The target, a DUF4180 domain-containing protein from Alphaproteobacteria: MSTYTLPAAGPPIATEDDARDVVGDALGQGAELVVIPVERLSPDFFRLGTGLAGAVLQKFTNYRLRVAIVGDISAYAAKSAPLRDFVRESNRRGEVRFLASEAEL

The starting binder, a nanobody numbered sequentially along its chain: EVQLVESGGGVVQPGGSLRLSCVASRIIFADHVMAWYRQTPGNQRDWLATIAGYDDPIYADSVKGRFTVSRDNAKNTVYLQMNSLRPEDTALYYCRDRDPKYWGQGTLVTVSS

Predicted structure:
């Protein structure tokens, strides 16, 4: 499986247009999996009421890209039952995965 | 067996336009993610654009503003409209179905005065 890993350093994905740019980079490289470090995501991504997670992740799904979000989200998850439920369901489905480290890929 | 057939290539002057077509057979086209690539001799294929079934196309920077992708799901066809053509656009142009990763045979575009 061809993989595109975003560097941990760089601007956050904060809009749907930011997601489109990442999708374009992945498509240009022929990737099938995109690995996104948590630090590359706007904190609003983890606040489900903003709708950002849905908008961003749907862009990847529309282009048949799988996503692995890698890093520690425990501070977000501790304060949001909806986020915990979302992460659990997302990991169960397997198209978008939330992983503690790259070793879990 | 899935077949992708490109057409519409030809010889055109710099600044001209061409419209390429890619007809897909034996697939349920509406949900397929389709792409255009091009290749010059001795080089790898360059990605140009990708179009999903129900989302706006995404373009490589090299062709943004000059090339437009569209699709007609009733005809199992994807199009590449190429405007403001330059000699460096001379290439063999390929259509691709991302899933299940089929390629067409290509159509030649030559841009020369």
């Amino acid at each position: 499986m061809s993989t595109y890993t975003l560097p941990a350093a760089g601007p956050p994905i904060a809009t749907e247009d930011d997601a489109r740019d990442v999708v374009g980079d992945a498509l240009g490289q022929g990737a099938e999996l995109v690995v996104i470090p948590v630090e590359r995501l706007s904190p609003d991504f983890f606040r489900l009421g903003t709708g950002l997670a849905g908008a961003v992740l749907q862009k990847f799904t529309n282009y048949r890209l799988r996503v692995a979000i890698v890093g520690d989200i425990s501070a977000y998850a501790a304060k949001s039952a909806p986020l915990r439920d979302f992460v659990r369901e997302s990991n169960r489905r397997g198209e978008v995965r939330f992983l503690a480290s790259e070793a879990e890929l | 067996e899935v077949q992708l057939v490109e057409s519409g290539g030809g010889v055109v002057q710099p600044g001209g336009s061409l419209r390429l077509s890619c007809v897909a057979s034996r697939i349920i086209f509406a949900d397929h993610v389709m792409a255009w690539y091009r290749q010059t001799p001795g080089n790898q294929r360059d990605w140009l654009a990708t179009i999903a079934g129900y989302d706006d196309p995404i373009y490589a920077d090299s062709v943004k503003g000059r090339f437009t992708v569209s699709r007609d799901n009733a005809k199992n066809t994807v199009y590449l409209q190429m405007n403001s053509l330059r000699p460096e656009d001379t290439a063999l142009y390929y259509c691709r179905d991302r899933d299940p990763k089929y390629w067409g045979q290509g159509t030649l575009v030559t841009v020369s005065s």

The site on the target combines helical residues (Arg20, Val23, Gly24, Leu27, Gly28, Lys59, Asn62, Tyr63) with loop residues (Ala31, Glu32, Arg64, Leu65). At the outset, the binder's Val33, Thr50, Ala52 and Ile58 gather around target Tyr63, and its framework Trp47 lies across target Gly24, Leu27 and Gly28. The structures and binding effects here, however plausible, are all computed rather than measured.

We begin with A52Q and D55Y in CDR2, for which the model predicts severely impaired binding. Binder Ala52 sits against target Asn62 and Tyr63, while Asp55 touches both and forms a salt bridge with target Lys59. The variant has no reliable pose, so crowding by the larger side chains is only a guess. The starting binder remains the parent sequence.

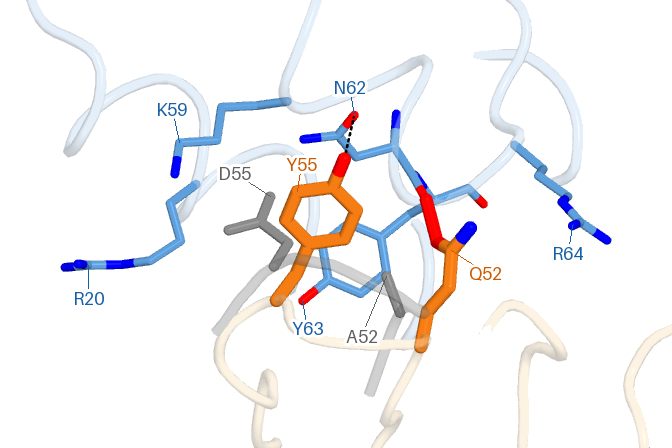
D55Y and A52Q near target Lys59, Asn62 and Tyr63, with old side chains gray, new ones orange and target residues blue. Dashes in these pictures mark polar contacts in a single prediction; the text follows the consensus of the predictions, so the two can differ.

The variant with H32D in CDR1 and Y54D and P57T in CDR2 gains predicted affinity. Binder position 32 makes no lasting contact either way, but Asp54 now hydrogen-bonds to target Asn62, which Tyr54 did not. Thr57 keeps the backbone hydrogen bond to target Arg20 and adds one to Tyr63, plausibly because it has the amide hydrogen proline lacks. Binder Asp55 gives up its bonds, while Asp56 gains salt bridges to target Arg20 and Lys59 and another hydrogen bond to Tyr63. All three edits enter the parent sequence.

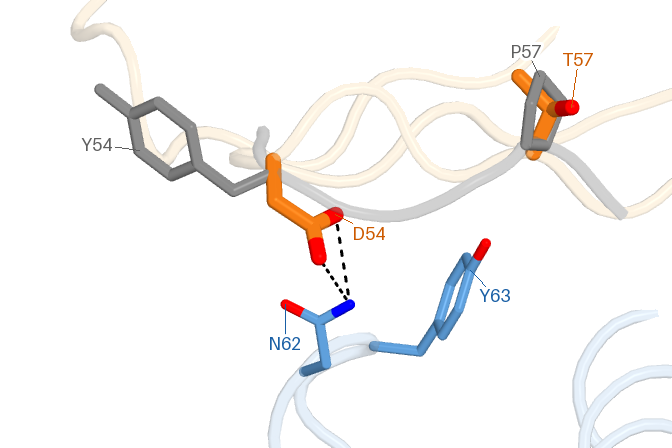
P57T and Y54D beside target Asn62 and Tyr63.

Computed affinity following D31R, D32E and A52Q turns out far lower, and no convincing pose emerges. Binder Asp31 in CDR1 pairs with target Arg64 in the parent sequence, so an arginine there could meet repulsion, whereas Asp32 has no contact to lose. A52Q has now featured in two large losses, though never alone.

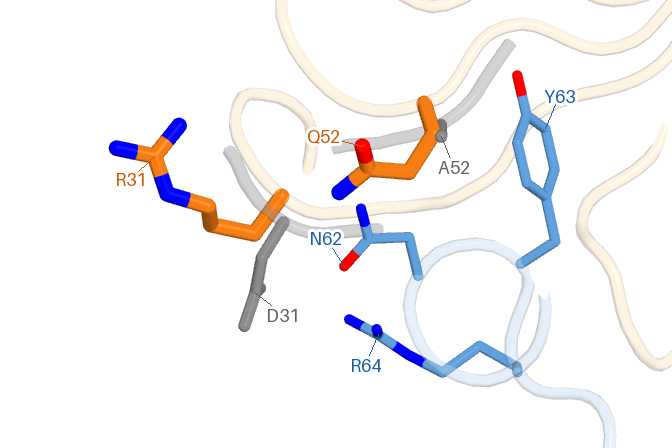
A52Q and D31R with target Asn62, Tyr63 and Arg64.

With G53L in CDR2 and P100N in CDR3, modelled binding is likely better than that of the parent sequence. Where glycine made no contact, binder Leu53 rests on target Asn62 and Arg64 and forms a main-chain hydrogen bond with Asn62. Asn100, like the proline, stays off the target. Binder Asp31 loses its backbone bond to target Arg64, but the binder's Asp32 and Asp99 both form salt bridges with that arginine. Both edits are carried forward.

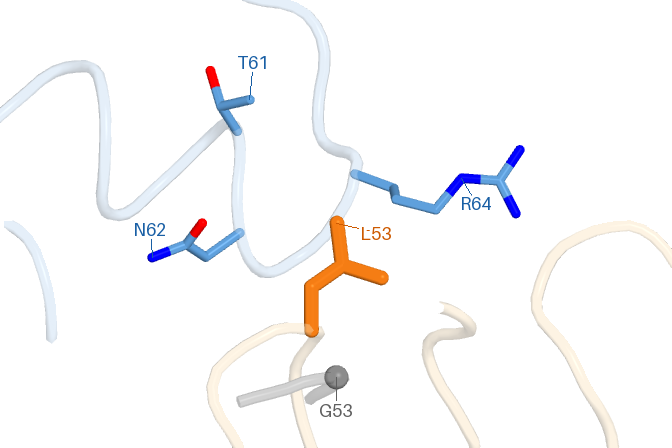
G53L next to target Thr61, Asn62 and Arg64.

For D54E, together with R98N and D99L in CDR3, the model predicts impaired binding. Binder Glu54 loses the aspartate's hold on target Asn62, Asn98 lacks the arginine's hydrogen bond to the backbone of target Ala31, and Leu99 only grazes Arg64. Binder Asp32 lets go of target Arg64 too, so the loss may reflect a general loosening along the target's loops.

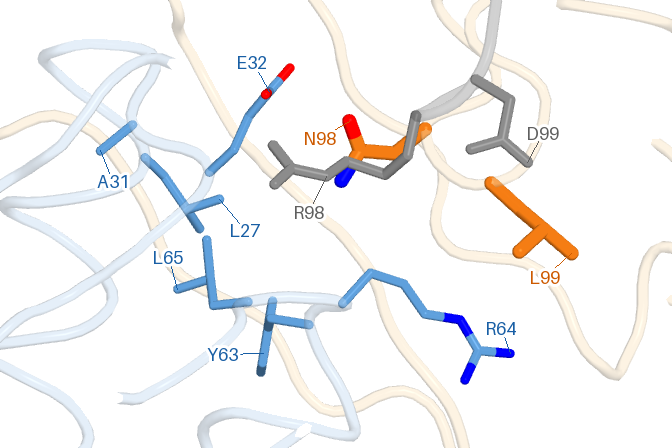
R98N and D99L facing target Ala31, Glu32, Tyr63 and Arg64.

The D32H, L53P and D99N variant loses predicted affinity. Replacing the two binder aspartates removes both of their salt bridges to target Arg64. Pro53, with its constrained backbone, loses the main-chain bond to target Asn62 and only brushes the surface that leucine covered.

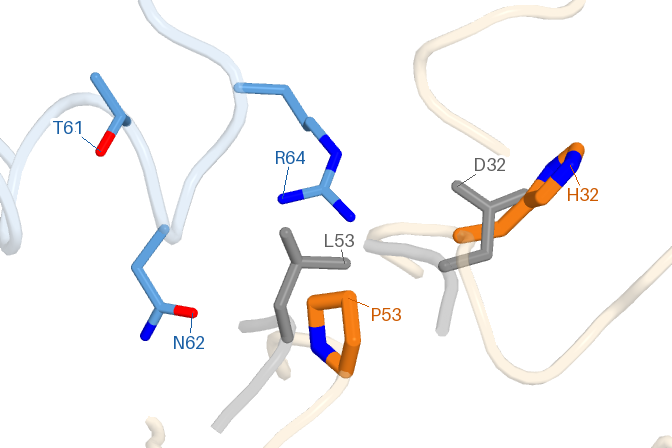
L53P and D32H near target Thr61, Asn62 and Arg64.

After T50V and I58K in CDR2 and R98V in CDR3, expected affinity comes out much lower, with no dependable pose. Binder Thr50 lies on target Leu27 and Tyr63, and Ile58 covers both plus Val23 and Arg20. Lysine would bring a positive charge onto this largely hydrophobic patch, beside an arginine. Binder Val98, meanwhile, has no side-chain donor for the backbone of target Ala31.

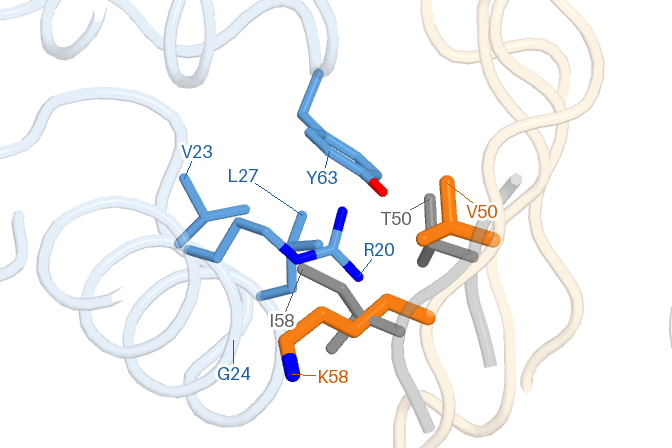
I58K and T50V against target Arg20, Val23, Leu27 and Tyr63.

Combining A30E in CDR1 with D32H and L53P likely gives weaker modelled binding than the parent sequence. Binder position 30 stays clear of the target, His32 forfeits the salt bridge to target Arg64, and Pro53 again loses its bond to Asn62. A salt bridge gained between binder Lys101 and target Glu32 does not compensate. Since Asp99 is retained here, suspicion falls on the recurring D32H and L53P pair.

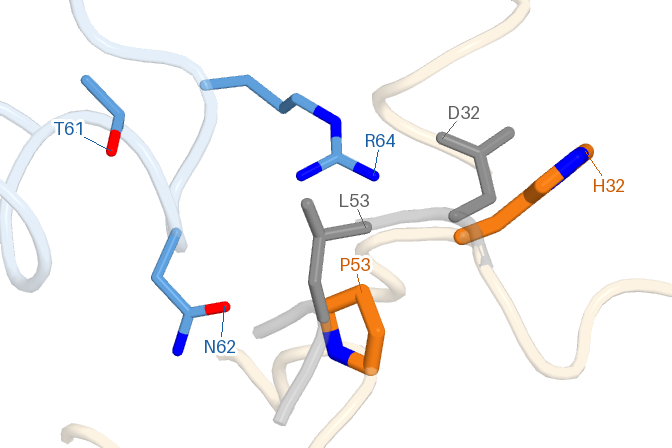
L53P and D32H alongside target Thr61, Asn62 and Arg64.

The model predicts improved binding for F29V and D31F in CDR1 with D55G in CDR2. None of these positions holds a steady contact before or after. Binder Lys101 gains the salt bridge to target Glu32, while Leu53 loses its main-chain bond and its packing. The contacts do not explain the gain, though altered loop shape might. These edits join the parent sequence.

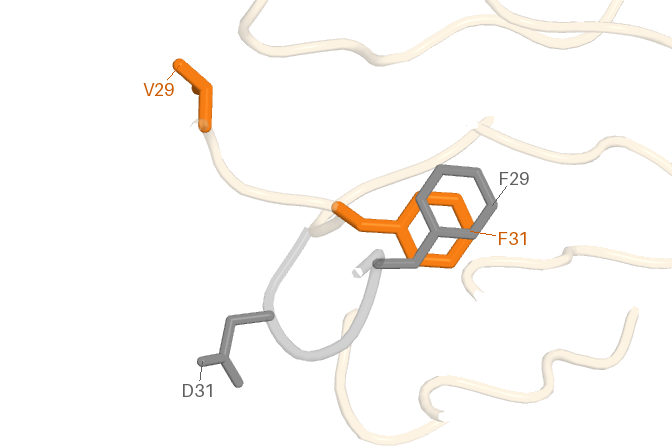
F29V and D31F, with the old binder laid onto the new pose and no target residue close enough to draw.

The variant carrying D56I and I58V in CDR2 and K101E in CDR3 loses much of its predicted affinity and has no credible pose. Isoleucine cannot reproduce binder Asp56's salt bridges to target Arg20 and Lys59, and Val58 offers the hydrophobic patch less surface. Binder Glu101 would face target Glu32 with a like charge.

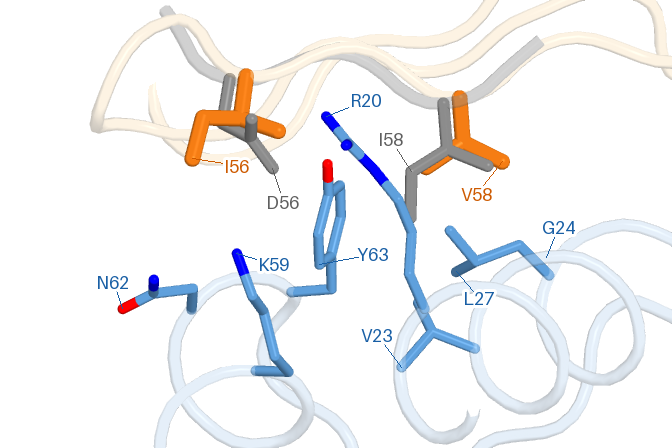
D56I and I58V near target Arg20, Val23, Leu27, Lys59 and Tyr63.

Following L53K, D54S and T57S, all in CDR2, computed affinity is lower. Binder Leu53 has only a glancing contact to lose by now, and Ser57 keeps both backbone hydrogen bonds. The clearest changes are at target Asn62, which loses its hydrogen bond from binder position 54 and its packing with Ala52. Serine may simply be too short to reach.

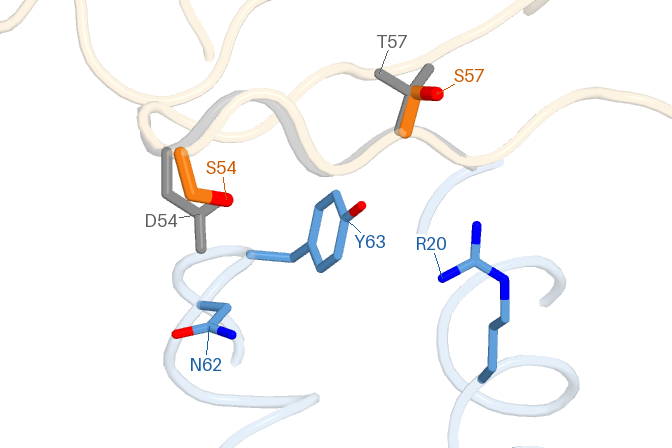
T57S and D54S beside target Arg20, Asn62 and Tyr63.

With T50F, A52Y and K101Y, modelled binding is likely far worse than that of the parent sequence, and the binder finds no settled pose. Two small binder residues flanking target Tyr63 become aromatic rings, for which there is probably no room. Tyr101 also lacks the charge to pair with target Glu32.

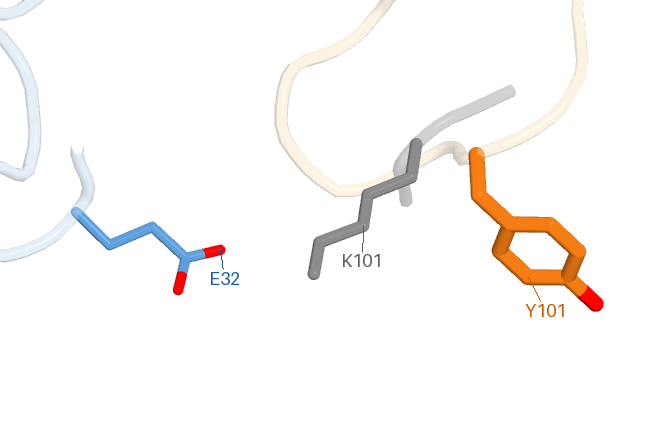
K101Y near target Glu32, with the variant laid onto the earlier design's pose.

The model indicates badly impaired binding for D54T, T57D and R98D, without a trustworthy pose. In the parent sequence, binder Asp54 bonds to target Asn62, Thr57 uses its backbone to bind Arg20 and Tyr63, and Arg98 bonds to the backbone of target Ala31 and Arg64. An aspartate at 98 would presumably offer negative charge where backbone carbonyls need a donor.

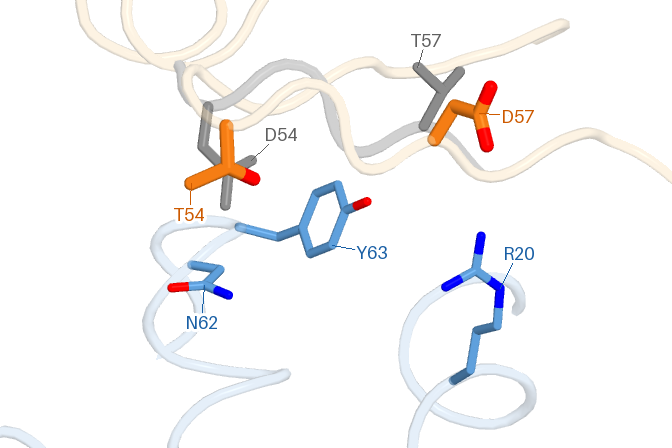
T57D and D54T with target Arg20, Asn62 and Tyr63.

The T50N, D56E and K101V variant suffers a large loss of predicted affinity. Binder Asn50 still lies on target Leu27 and Tyr63, although it is more polar than threonine. Binder Glu56 keeps the salt bridge to target Lys59 and gains a hydrogen bond to Asn62, but loses Arg20 and its side-chain bond to Tyr63. Val101 loses target Glu32. Keeping the charge at 56 evidently does not preserve its whole network.

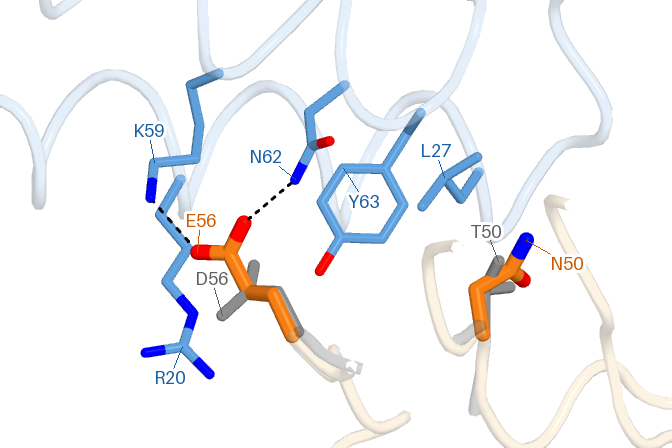
D56E and T50N near target Arg20, Leu27, Lys59, Asn62 and Tyr63.

Expected affinity after T50V, D56R and R98F is far lower, and the pose is uncertain. Binder Arg56 would put positive charge between target Arg20 and Lys59, and the Phe98 ring cannot replace arginine's hydrogen bonds. Val50 keeps threonine's shape without its hydroxyl, but its effect is hidden among the other edits.

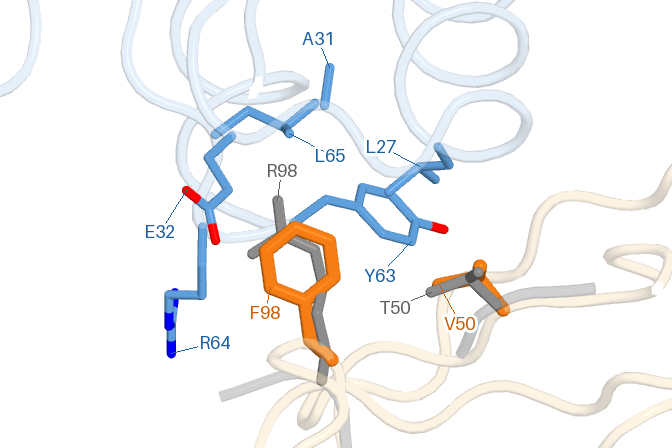
R98F and T50V near target Leu27, Ala31, Tyr63 and Arg64, with the variant laid onto the earlier design's pose.

For I51N, D56Y and I58Q in CDR2, modelled binding likely falls far below that of the parent sequence, with no well-defined pose. Binder Ile51 only skims target Tyr63. The likelier costs are losing Asp56's salt bridges and setting a polar Gln58 on target Val23 and Leu27.

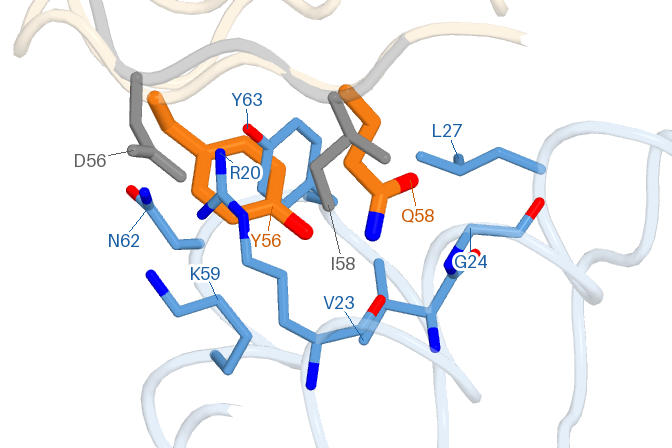
D56Y and I58Q near target Arg20, Val23, Leu27, Lys59 and Tyr63, with the variant laid onto the earlier design's pose.

The best design comes from the ninth step and carries F29V, D31F, H32D, G53L, Y54D, D55G, P57T and P100N. It is predicted to bind far better than the starting nanobody, through a confidently modelled interface.

Its sequence: EVQLVESGGGVVQPGGSLRLSCVASRIIVAFDVMAWYRQTPGNQRDWLATIALDGDTIYADSVKGRFTVSRDNAKNTVYLQMNSLRPEDTALYYCRDRDNKYWGQGTLVTVSS

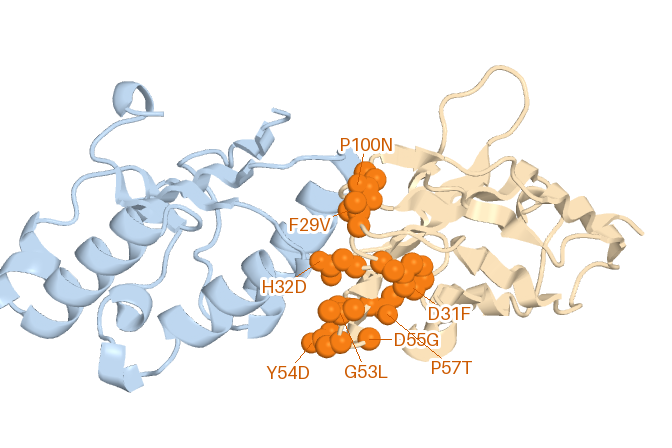
The whole final complex, target pale blue and binder pale orange, with side chains that differ from the start as orange spheres.

No edit was tested alone, so what this target wants is inferred from combinations. The predictions favor a snug cover over target Tyr63 and the helical patch around Leu27, made from binder Val33, Trp47, a hydrophobic Ile58 and the small Thr50 and Ala52. Around that core they favor binder aspartates: at 56 for target Arg20 and Lys59, at 54 for Asn62, and at 32 for Arg64. Binder position 57 seems to need a free backbone amide, Arg98 supplies donors to the target's loop backbone, and Lys101 complements target Glu32. The predictions argue against bulk at binder positions 50 and 52, proline at 53, polar or shorter residues at 58, and replacing Asp54, Asp56 or Arg98, even when the substitute looks conservative.